# Fitting a minibinder to a strand edge of dUTP diphosphatase

An exposed strand edge poses a double chemical problem: its backbone offers hydrogen bonds that demand precise alignment, while the side chains around it need a partner of matching shape and polarity. On dUTP diphosphatase, the target here, such an edge lies among hydrophobic side chains and polar loops. All structures and outcomes below are predictions from a structural model, plausible but untested by experiment.

Target sequence: MNIRIKYFTDEIERLRYVDGKSDWIDLRAAKEVELKKGEFALIPLGVAMELPAGYEAHVVPRSSTFKNFGIIQTNSMGVIDETYCGDNDQWFFPAYALRDTVIHVNDRICQFRIMEHQPAVTFEETEKLGNEDRGGHGSTGKS

Starting binder: GRLEYVPATFIFEIDGEERRFIIFVNENVEFSEAYLEMVREFFRENFGEEEGERIFEEFLEFLRELRERRRR

Backbone model:
Amino acid sequence: MNIRIKYFTDEIERLRYVDGKSDWIDLRAAKEVELKKGEFALIPLGVAMELPAGYEAHVVPRSSTFKNFGIIQTNSMGVIDETYCGDNDQWFFPAYALRDTVIHVNDRICQFRIMEHQPAVTFEETEKLGNEDRGGHGSTGKS
Amino acid sequence: GRLEYVPATFIFEIDGEERRFIIFVNENVEFSEAYLEMVREFFRENFGEEEGERIFEEFLEFLRELRERRRR
């Protein structure tokens, strides 16, 4: 799959996979941001992309994001759909600071991957699923 | 770098305390409806429908003023 990408600054490293370990690609802060505890910012990630039809991008923190930067992502996961593909449709990371912090240009503050839209699902309502419970709740305990 | 980033700062209140909310935008760009809708929904989701709309209107005014400044 080939994705056309625009960079908004020369100060961030070009995106690449982490060597052989993950489907995820790290995203980098395009601007230095100083945040005090309780402050919120939409941190620019310095990229815009043309995603293929039928695909979307999912943006989440790295496992180290809170440890390293004291920030959390609001709204759990960022979803970038294929219509967000203009020259100025820059990606951003919505960060809430739980402590005073400085995020420097090029810091890896989140990561993303590309996902094909899920197949259409339908639901069949039932009163019972008919399967045995997976594990040890209540009085059944471990035997 | 290629384009400069300009901060837009907004104030909101949580638990009786004022907090800063910061968005960075590039100078000299035209923002798409898709971008603006994403930002609008972000405000609504984080600050509630009414307050989110109020902050979004302030953001639009900031963008208008930024555009006018560049023409000088």

The 72-residue binder pairs its second strand with the backbone of target Phe40 and Leu42, and lays its first helix against target Tyr84, Phe92 and Pro94. Each variant carries substitutions in the binder and is compared with its parent, the best design up to that point.

## 1. What do I22M, S32W and A34I do together?

The variant ranks worse and has no reliable bound pose. In the parent, binder Ile22 pairs with the target strand, loop residue Ser32 hydrogen-bonds to target Asp89, and helical Ala34 grazes target Tyr84. Added bulk or a lost hydrogen bond could be responsible, but the three effects cannot be separated.

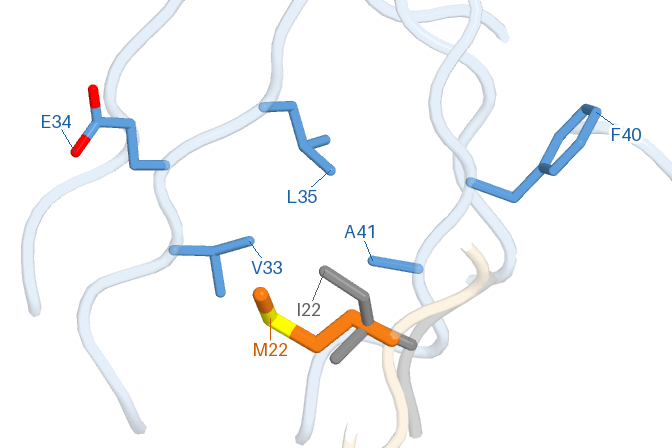
I22M, with the old side chain in gray, the new in orange, and target residues including Leu35, Phe40 and Ala41 in blue. Only one of the repeated predictions is pictured each time, with dashes for its possible hydrogen bonds; the discussion ignores those that don't recur across predictions.

## 2. How does F24W fare?

It is predicted to impair binding. Binder Phe24, on the second strand, rests against target Lys31, Val33 and Pro44. The larger indole may be hard to accommodate in this parent, though the variant's placement is too uncertain to show why.

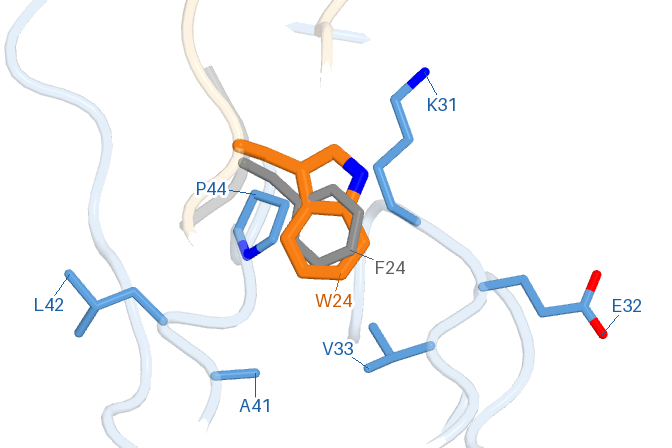
F24W beside target Lys31, Val33 and Pro44.

## 3. What follows from R2L, R19Q and E45Q?

The ranking is essentially unchanged, so the parent stays. Binder Leu2 settles against target Phe8 and Thr9, Gln19 gives up the arginine's contact with target Gly38, and helical Gln45 only brushes target Asn75. Binder Tyr5 also trades hydrogen-bond partners, and these gains and losses may cancel.

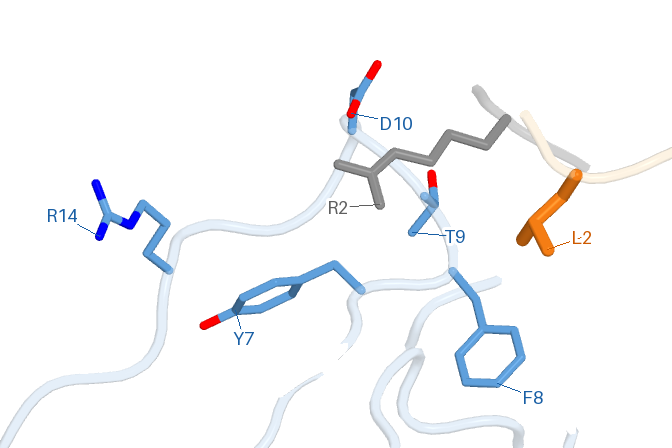
R2L near target Phe8, Thr9 and Asp10.

## 4. What happens when F21L accompanies F24W?

The pair ranks better and becomes the parent. On the binder's second strand, Leu21 contacts target Phe40 and Ala41, where phenylalanine meets Phe40 and Leu42. Binder Trp24 keeps the old ring's partners and adds target Ala41 and Leu42. Since F24W alone ranks worse, Leu21 makes the difference here, perhaps by letting the strand settle so that the indole fits.

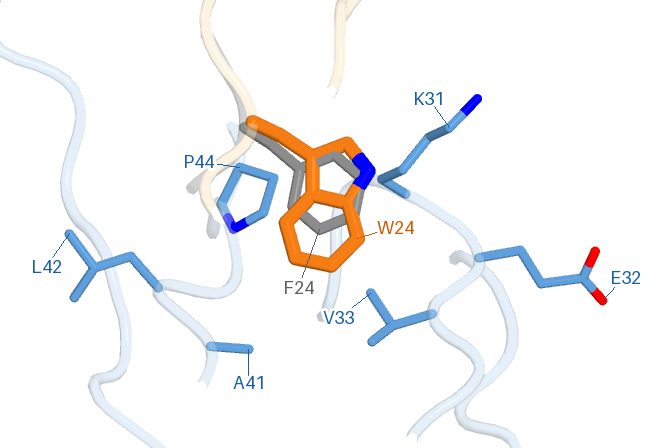
F24W among target Lys31, Val33, Ala41, Leu42 and Pro44.

## 5. How does the design respond to Y35L?

It ranks far worse, and no dependable pose emerges. Tyr35, on the binder's first helix, lies against target Tyr84 and Phe92 in the parent. Leucine is hydrophobic too, but probably lacks the reach and flat face that suit these aromatic neighbors.

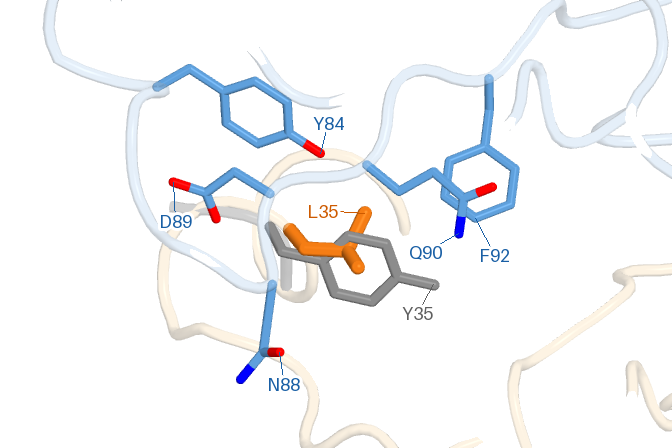
Y35L near target Tyr84, Asp89 and Phe92.

## 6. What is the effect of I22D with F42L?

Together they are predicted to impair binding severely. Binder Asp22 keeps the strand's backbone hydrogen bonds but brings a negative charge close to target Glu39. On the helix, position 42 keeps target Pro94 while exchanging target Leu42 for Thr74. Both charge repulsion and reduced hydrophobic cover may contribute.

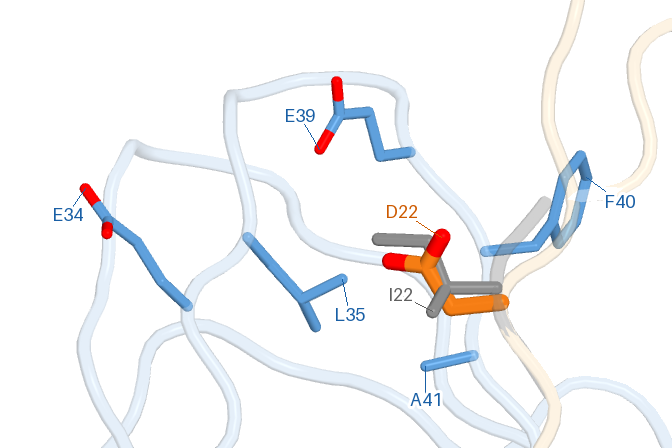
I22D beside target Leu35, Glu39 and Ala41.

## 7. What does the charge reversal E41R do?

It is predicted to improve binding and is carried forward. The contacts do not explain this: neither side chain at this helix position steadily touches the target, and binder Tyr35 loses its contact with target Phe92. Arginine might stabilize the helix by pairing with the binder's own Glu37 or Glu45.

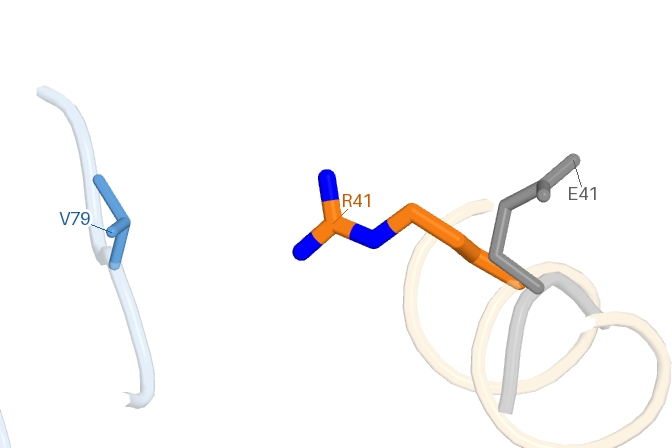
E41R with target Val79.

## 8. Where do R2W and F12Y leave the design?

The variant ranks worse, although binder Trp2 spreads over target Tyr7 through Asp10 and hydrogen-bonds to Asp10, which the arginine hardly reaches. Position 12, on the first strand, still meets target Phe40. Binder Ile14, Leu21 and Val39 all lose hydrophobic contacts, so gains at the rim may come at the center's expense.

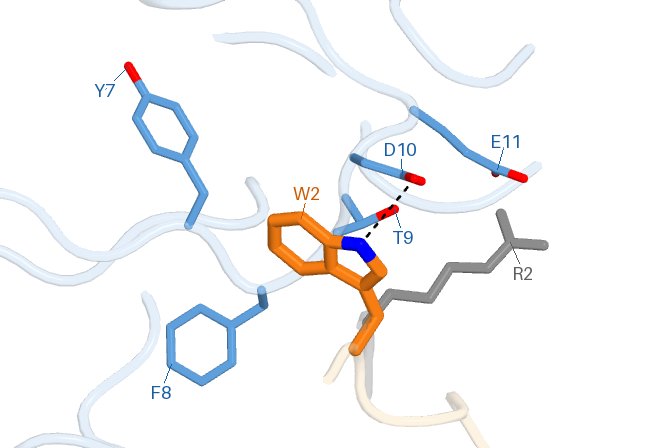
R2W alongside target Tyr7, Phe8, Thr9 and Asp10.

## 9. What comes of combining L21I, N26Y and F42R?

This combination ranks far worse and cannot be placed on the target with confidence. In the parent, binder Leu21 touches target Phe40 and Ala41, loop residue Asn26 hydrogen-bonds to target Gln90, and Phe42 covers target Leu42 and Pro94. A charge on that nonpolar patch is probably costly, though any of the substitutions could matter.

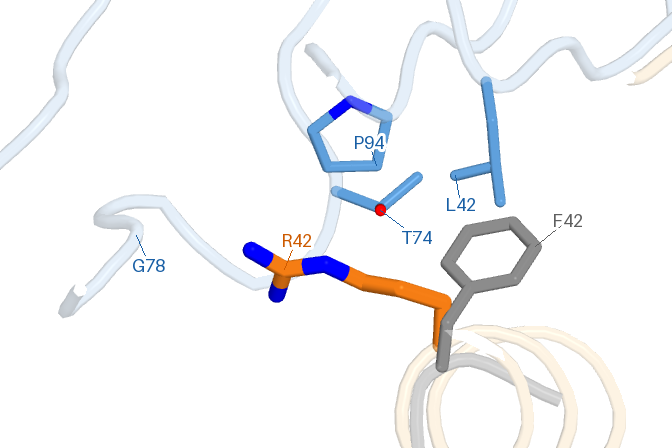
F42R near target Leu42, Thr74 and Pro94.

## 10. How does R19A compare with the parent?

It ranks worse. Arg19, on the binder's second strand, leans on target Gly38, whereas alanine only skims target Phe40. A methyl group seems too short to replace that contact.

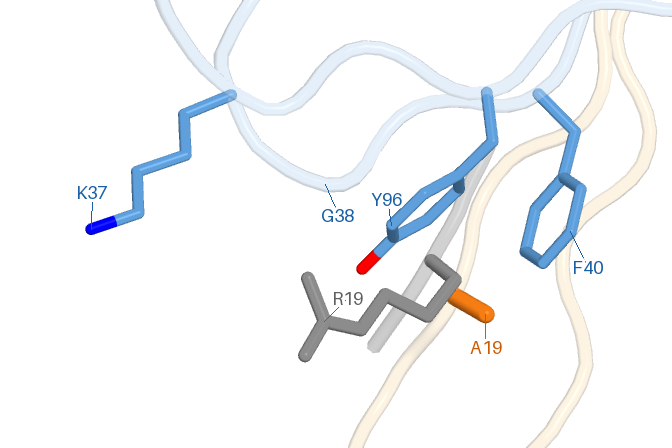
R19A near target Gly38 and Phe40.

## 11. Does I14V change the ranking?

Not appreciably, and the parent is kept. Shortening this first-strand residue removes its contact with target Phe40, and binder Val39 parts from target Phe92. Both contacts appear dispensable in this setting.

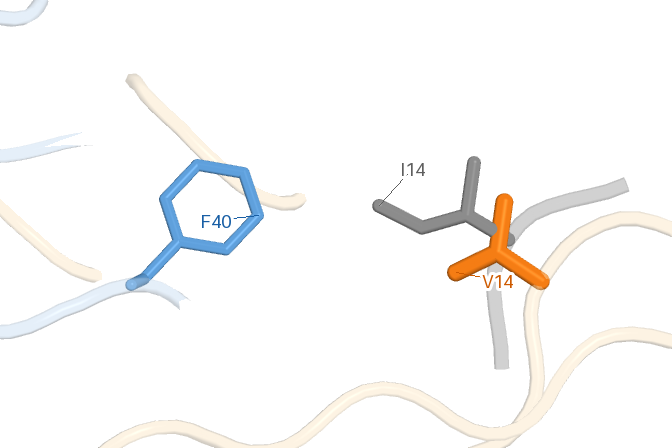
I14V with target Phe40.

## 12. What about R19V?

Valine is predicted to impair binding. It contacts target Phe40 in place of Gly38, while binder Phe12 and Ile14 both lose that same ring. Valine generally suits strands, but here it may merely displace existing packing.

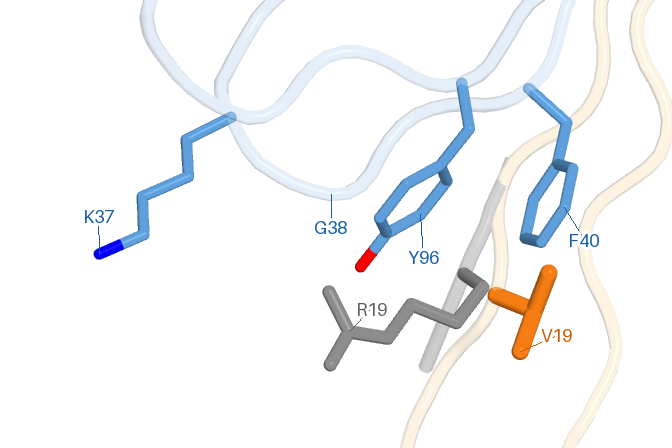
R19V near target Gly38, Phe40 and Tyr96.

## 13. How do V6T, A34G and R72Q fare together?

The variant ranks far better and becomes the parent. Binder positions 6, on the first strand, and 72, at the chain's end, have no steady target contact before or after, and helical position 34 only grazes target Tyr84 and Asp89.

Elsewhere, binder Arg2 gains contact with target Phe8 and a hydrogen bond to the target's Thr9 backbone, despite nearing the like charge of target Arg14. Binder Tyr5 lets go of target Ala30, Pro44 and Gln90. The benefit may be indirect, and no single substitution can be credited.

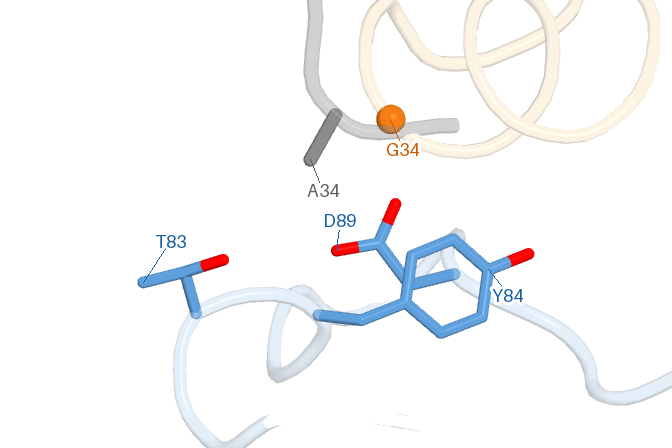
A34G beside target Thr83, Tyr84 and Asp89.

## 14. What results from R20S with F42I?

A large impairment of binding is predicted. Binder Ser20 preserves the backbone pairing with target Phe40 but forfeits arginine's salt bridge to target Glu39. Binder Ile42 keeps target Pro94 and gains Phe92, yet loses the target's Phe40, Leu42 and Thr74. Binder Arg2 also loses contacts. Either the missing charge pair or the missing ring could explain the drop.

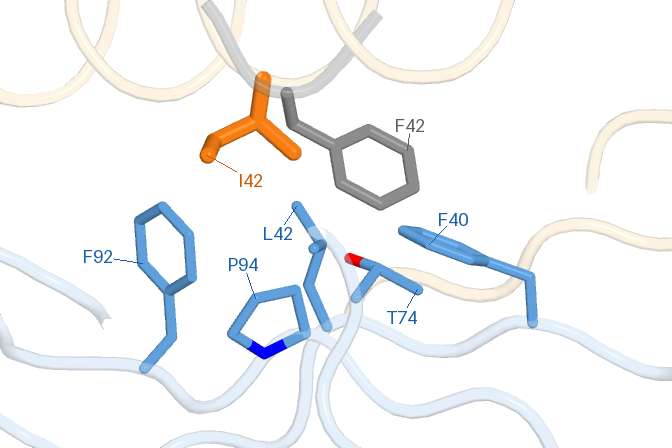
F42I among target Phe40, Leu42, Thr74, Phe92 and Pro94.

## 15. What happens when L21F restores the original residue?

The reversion ranks far worse. Binder Leu21 now spans target Phe40, Ala41 and Leu42, while phenylalanine reaches only the first of these. Binder Met38 and Val39 also lose target Tyr84 and Phe92, respectively. The rigid ring may keep both strand and helix from seating closely.

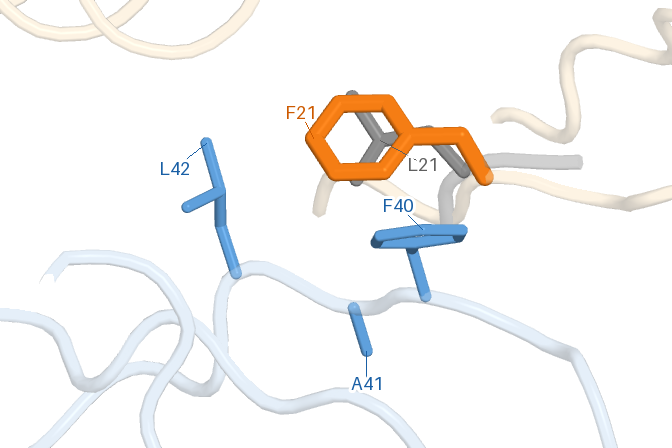
L21F beside target Phe40, Ala41 and Leu42.

## 16. How do E4D, L21Y and I22V affect the design?

They are predicted to impair binding greatly, leaving no trustworthy pose. In the parent, loop residue Glu4 scarcely meets target Lys31, whereas binder Leu21 and Ile22 sit at the heart of the strand pairing. Tyrosine may share phenylalanine's difficulty at position 21, but this variant does not isolate it.

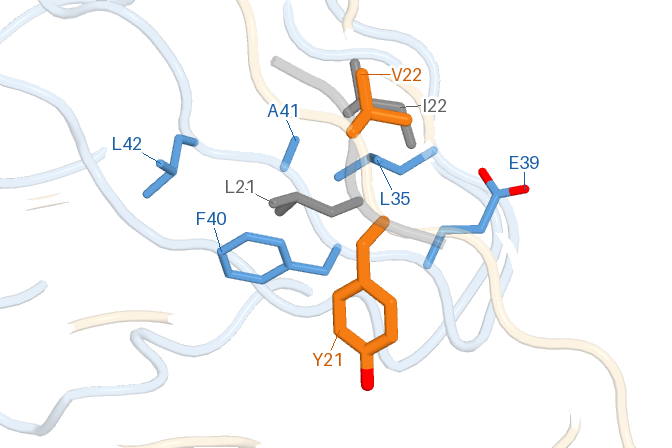
I22V and L21Y near target Leu35, Phe40, Ala41 and Leu42.

## 17. What does S32Y do?

It ranks far worse, and the binder shifts on the target. Binder Ser32 hydrogen-bonds to target Asp89 and the backbone of target Asn88. Tyrosine abandons both bonds and lies against target Tyr84. Its hydroxyl probably sits too far from the binder's backbone to do serine's job.

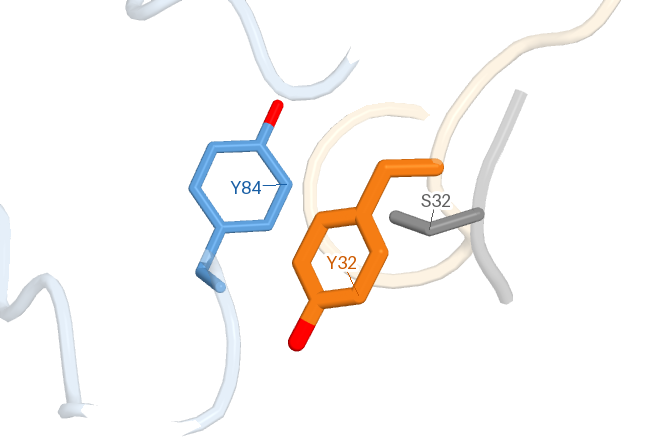
S32Y with target Tyr84, the old binder laid onto the new pose.

## 18. Where does R2L with I22V rank?

It ranks far worse than the parent. Binder Leu2 has no steady contact, surrendering arginine's packing, its hydrogen bond to target Thr9 and its salt bridge to target Asp10. Binder Val22 retains the backbone pairing but loses target Leu35 and Ala41. R2L is tolerated in variant 3, whose parent hardly uses Arg2, but here either loss may count.

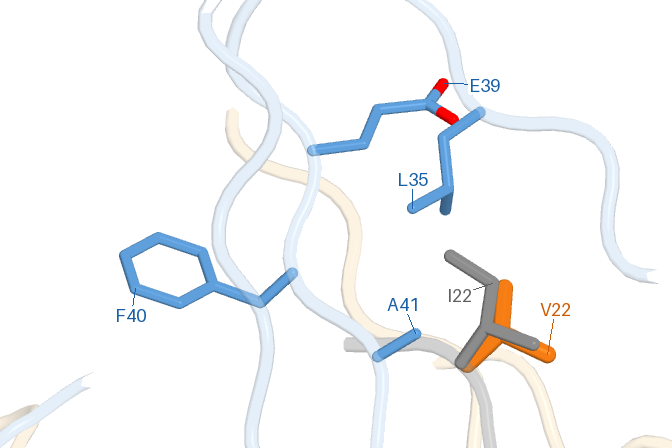
I22V near target Leu35 and Ala41.

## 19. What is predicted for I22F with F42M?

The pair ranks far worse, with no convincing bound arrangement. In the parent, binder Ile22 fits against target Leu35 and Ala41, and binder Phe42 spans target Phe40, Leu42, Thr74 and Pro94. A ring may crowd the first site, and flexible methionine may fill the second poorly.

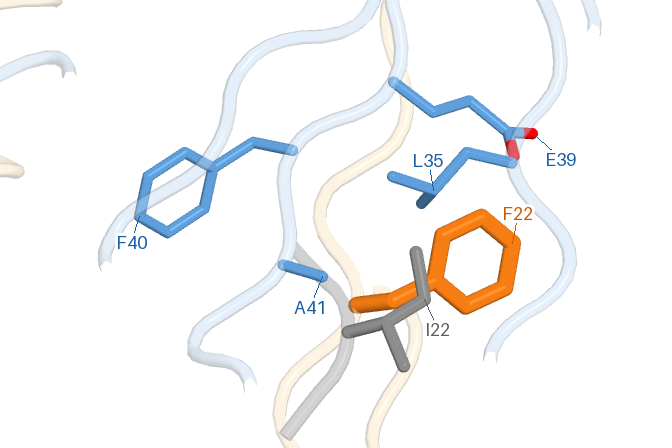
I22F beside target Leu35, Glu39, Phe40 and Ala41.

## What does this target want from a binder?

The best design overall is variant 13, which carries V6T, F21L, F24W, A34G, E41R and R72Q. It ranks far better than the start, and its interface is predicted with confidence.

Final sequence: GRLEYTPATFIFEIDGEERRLIIWVNENVEFSEGYLEMVRRFFRENFGEEEGERIFEEFLEFLRELRERRRQ

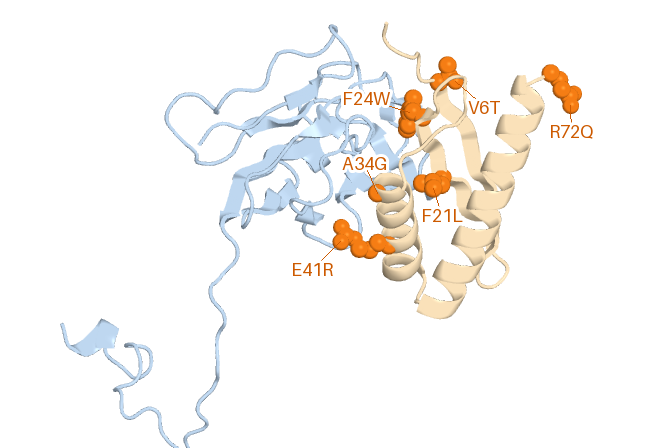
The final complex, with the target pale blue, the binder pale orange and side chains that differ from the start as orange spheres.

The predictions favor a binder strand that pairs with the backbone of target Phe40 and Leu42 and carries closely fitted side chains. Binder Arg20 meets target Glu39, Leu21 and Ile22 supply aliphatic packing, and Trp24 covers target Val33 and Pro44, though tryptophan is favored only alongside Leu21. At binder position 19, arginine outranks alanine and valine.

On the helix, they favor aromatic residues: binder Tyr35 beside target Phe92, and probably binder Phe42 over target Leu42 and Pro94, although it is only ever replaced along with other residues. Binder Arg41 is preferred to glutamate and, in the final model, hydrogen-bonds to the backbone of target Val79. At the polar rim, the favored design places a small Ser32 against target Asn88 and Asp89, and Arg2 against target Thr9 and Asp10.

The predictions argue against rings at binder positions 21 and 32 and leucine at 35. Less directly, they discourage an acid next to target Glu39, a charge on the patch around target Pro94, and new peripheral contacts that cost central packing.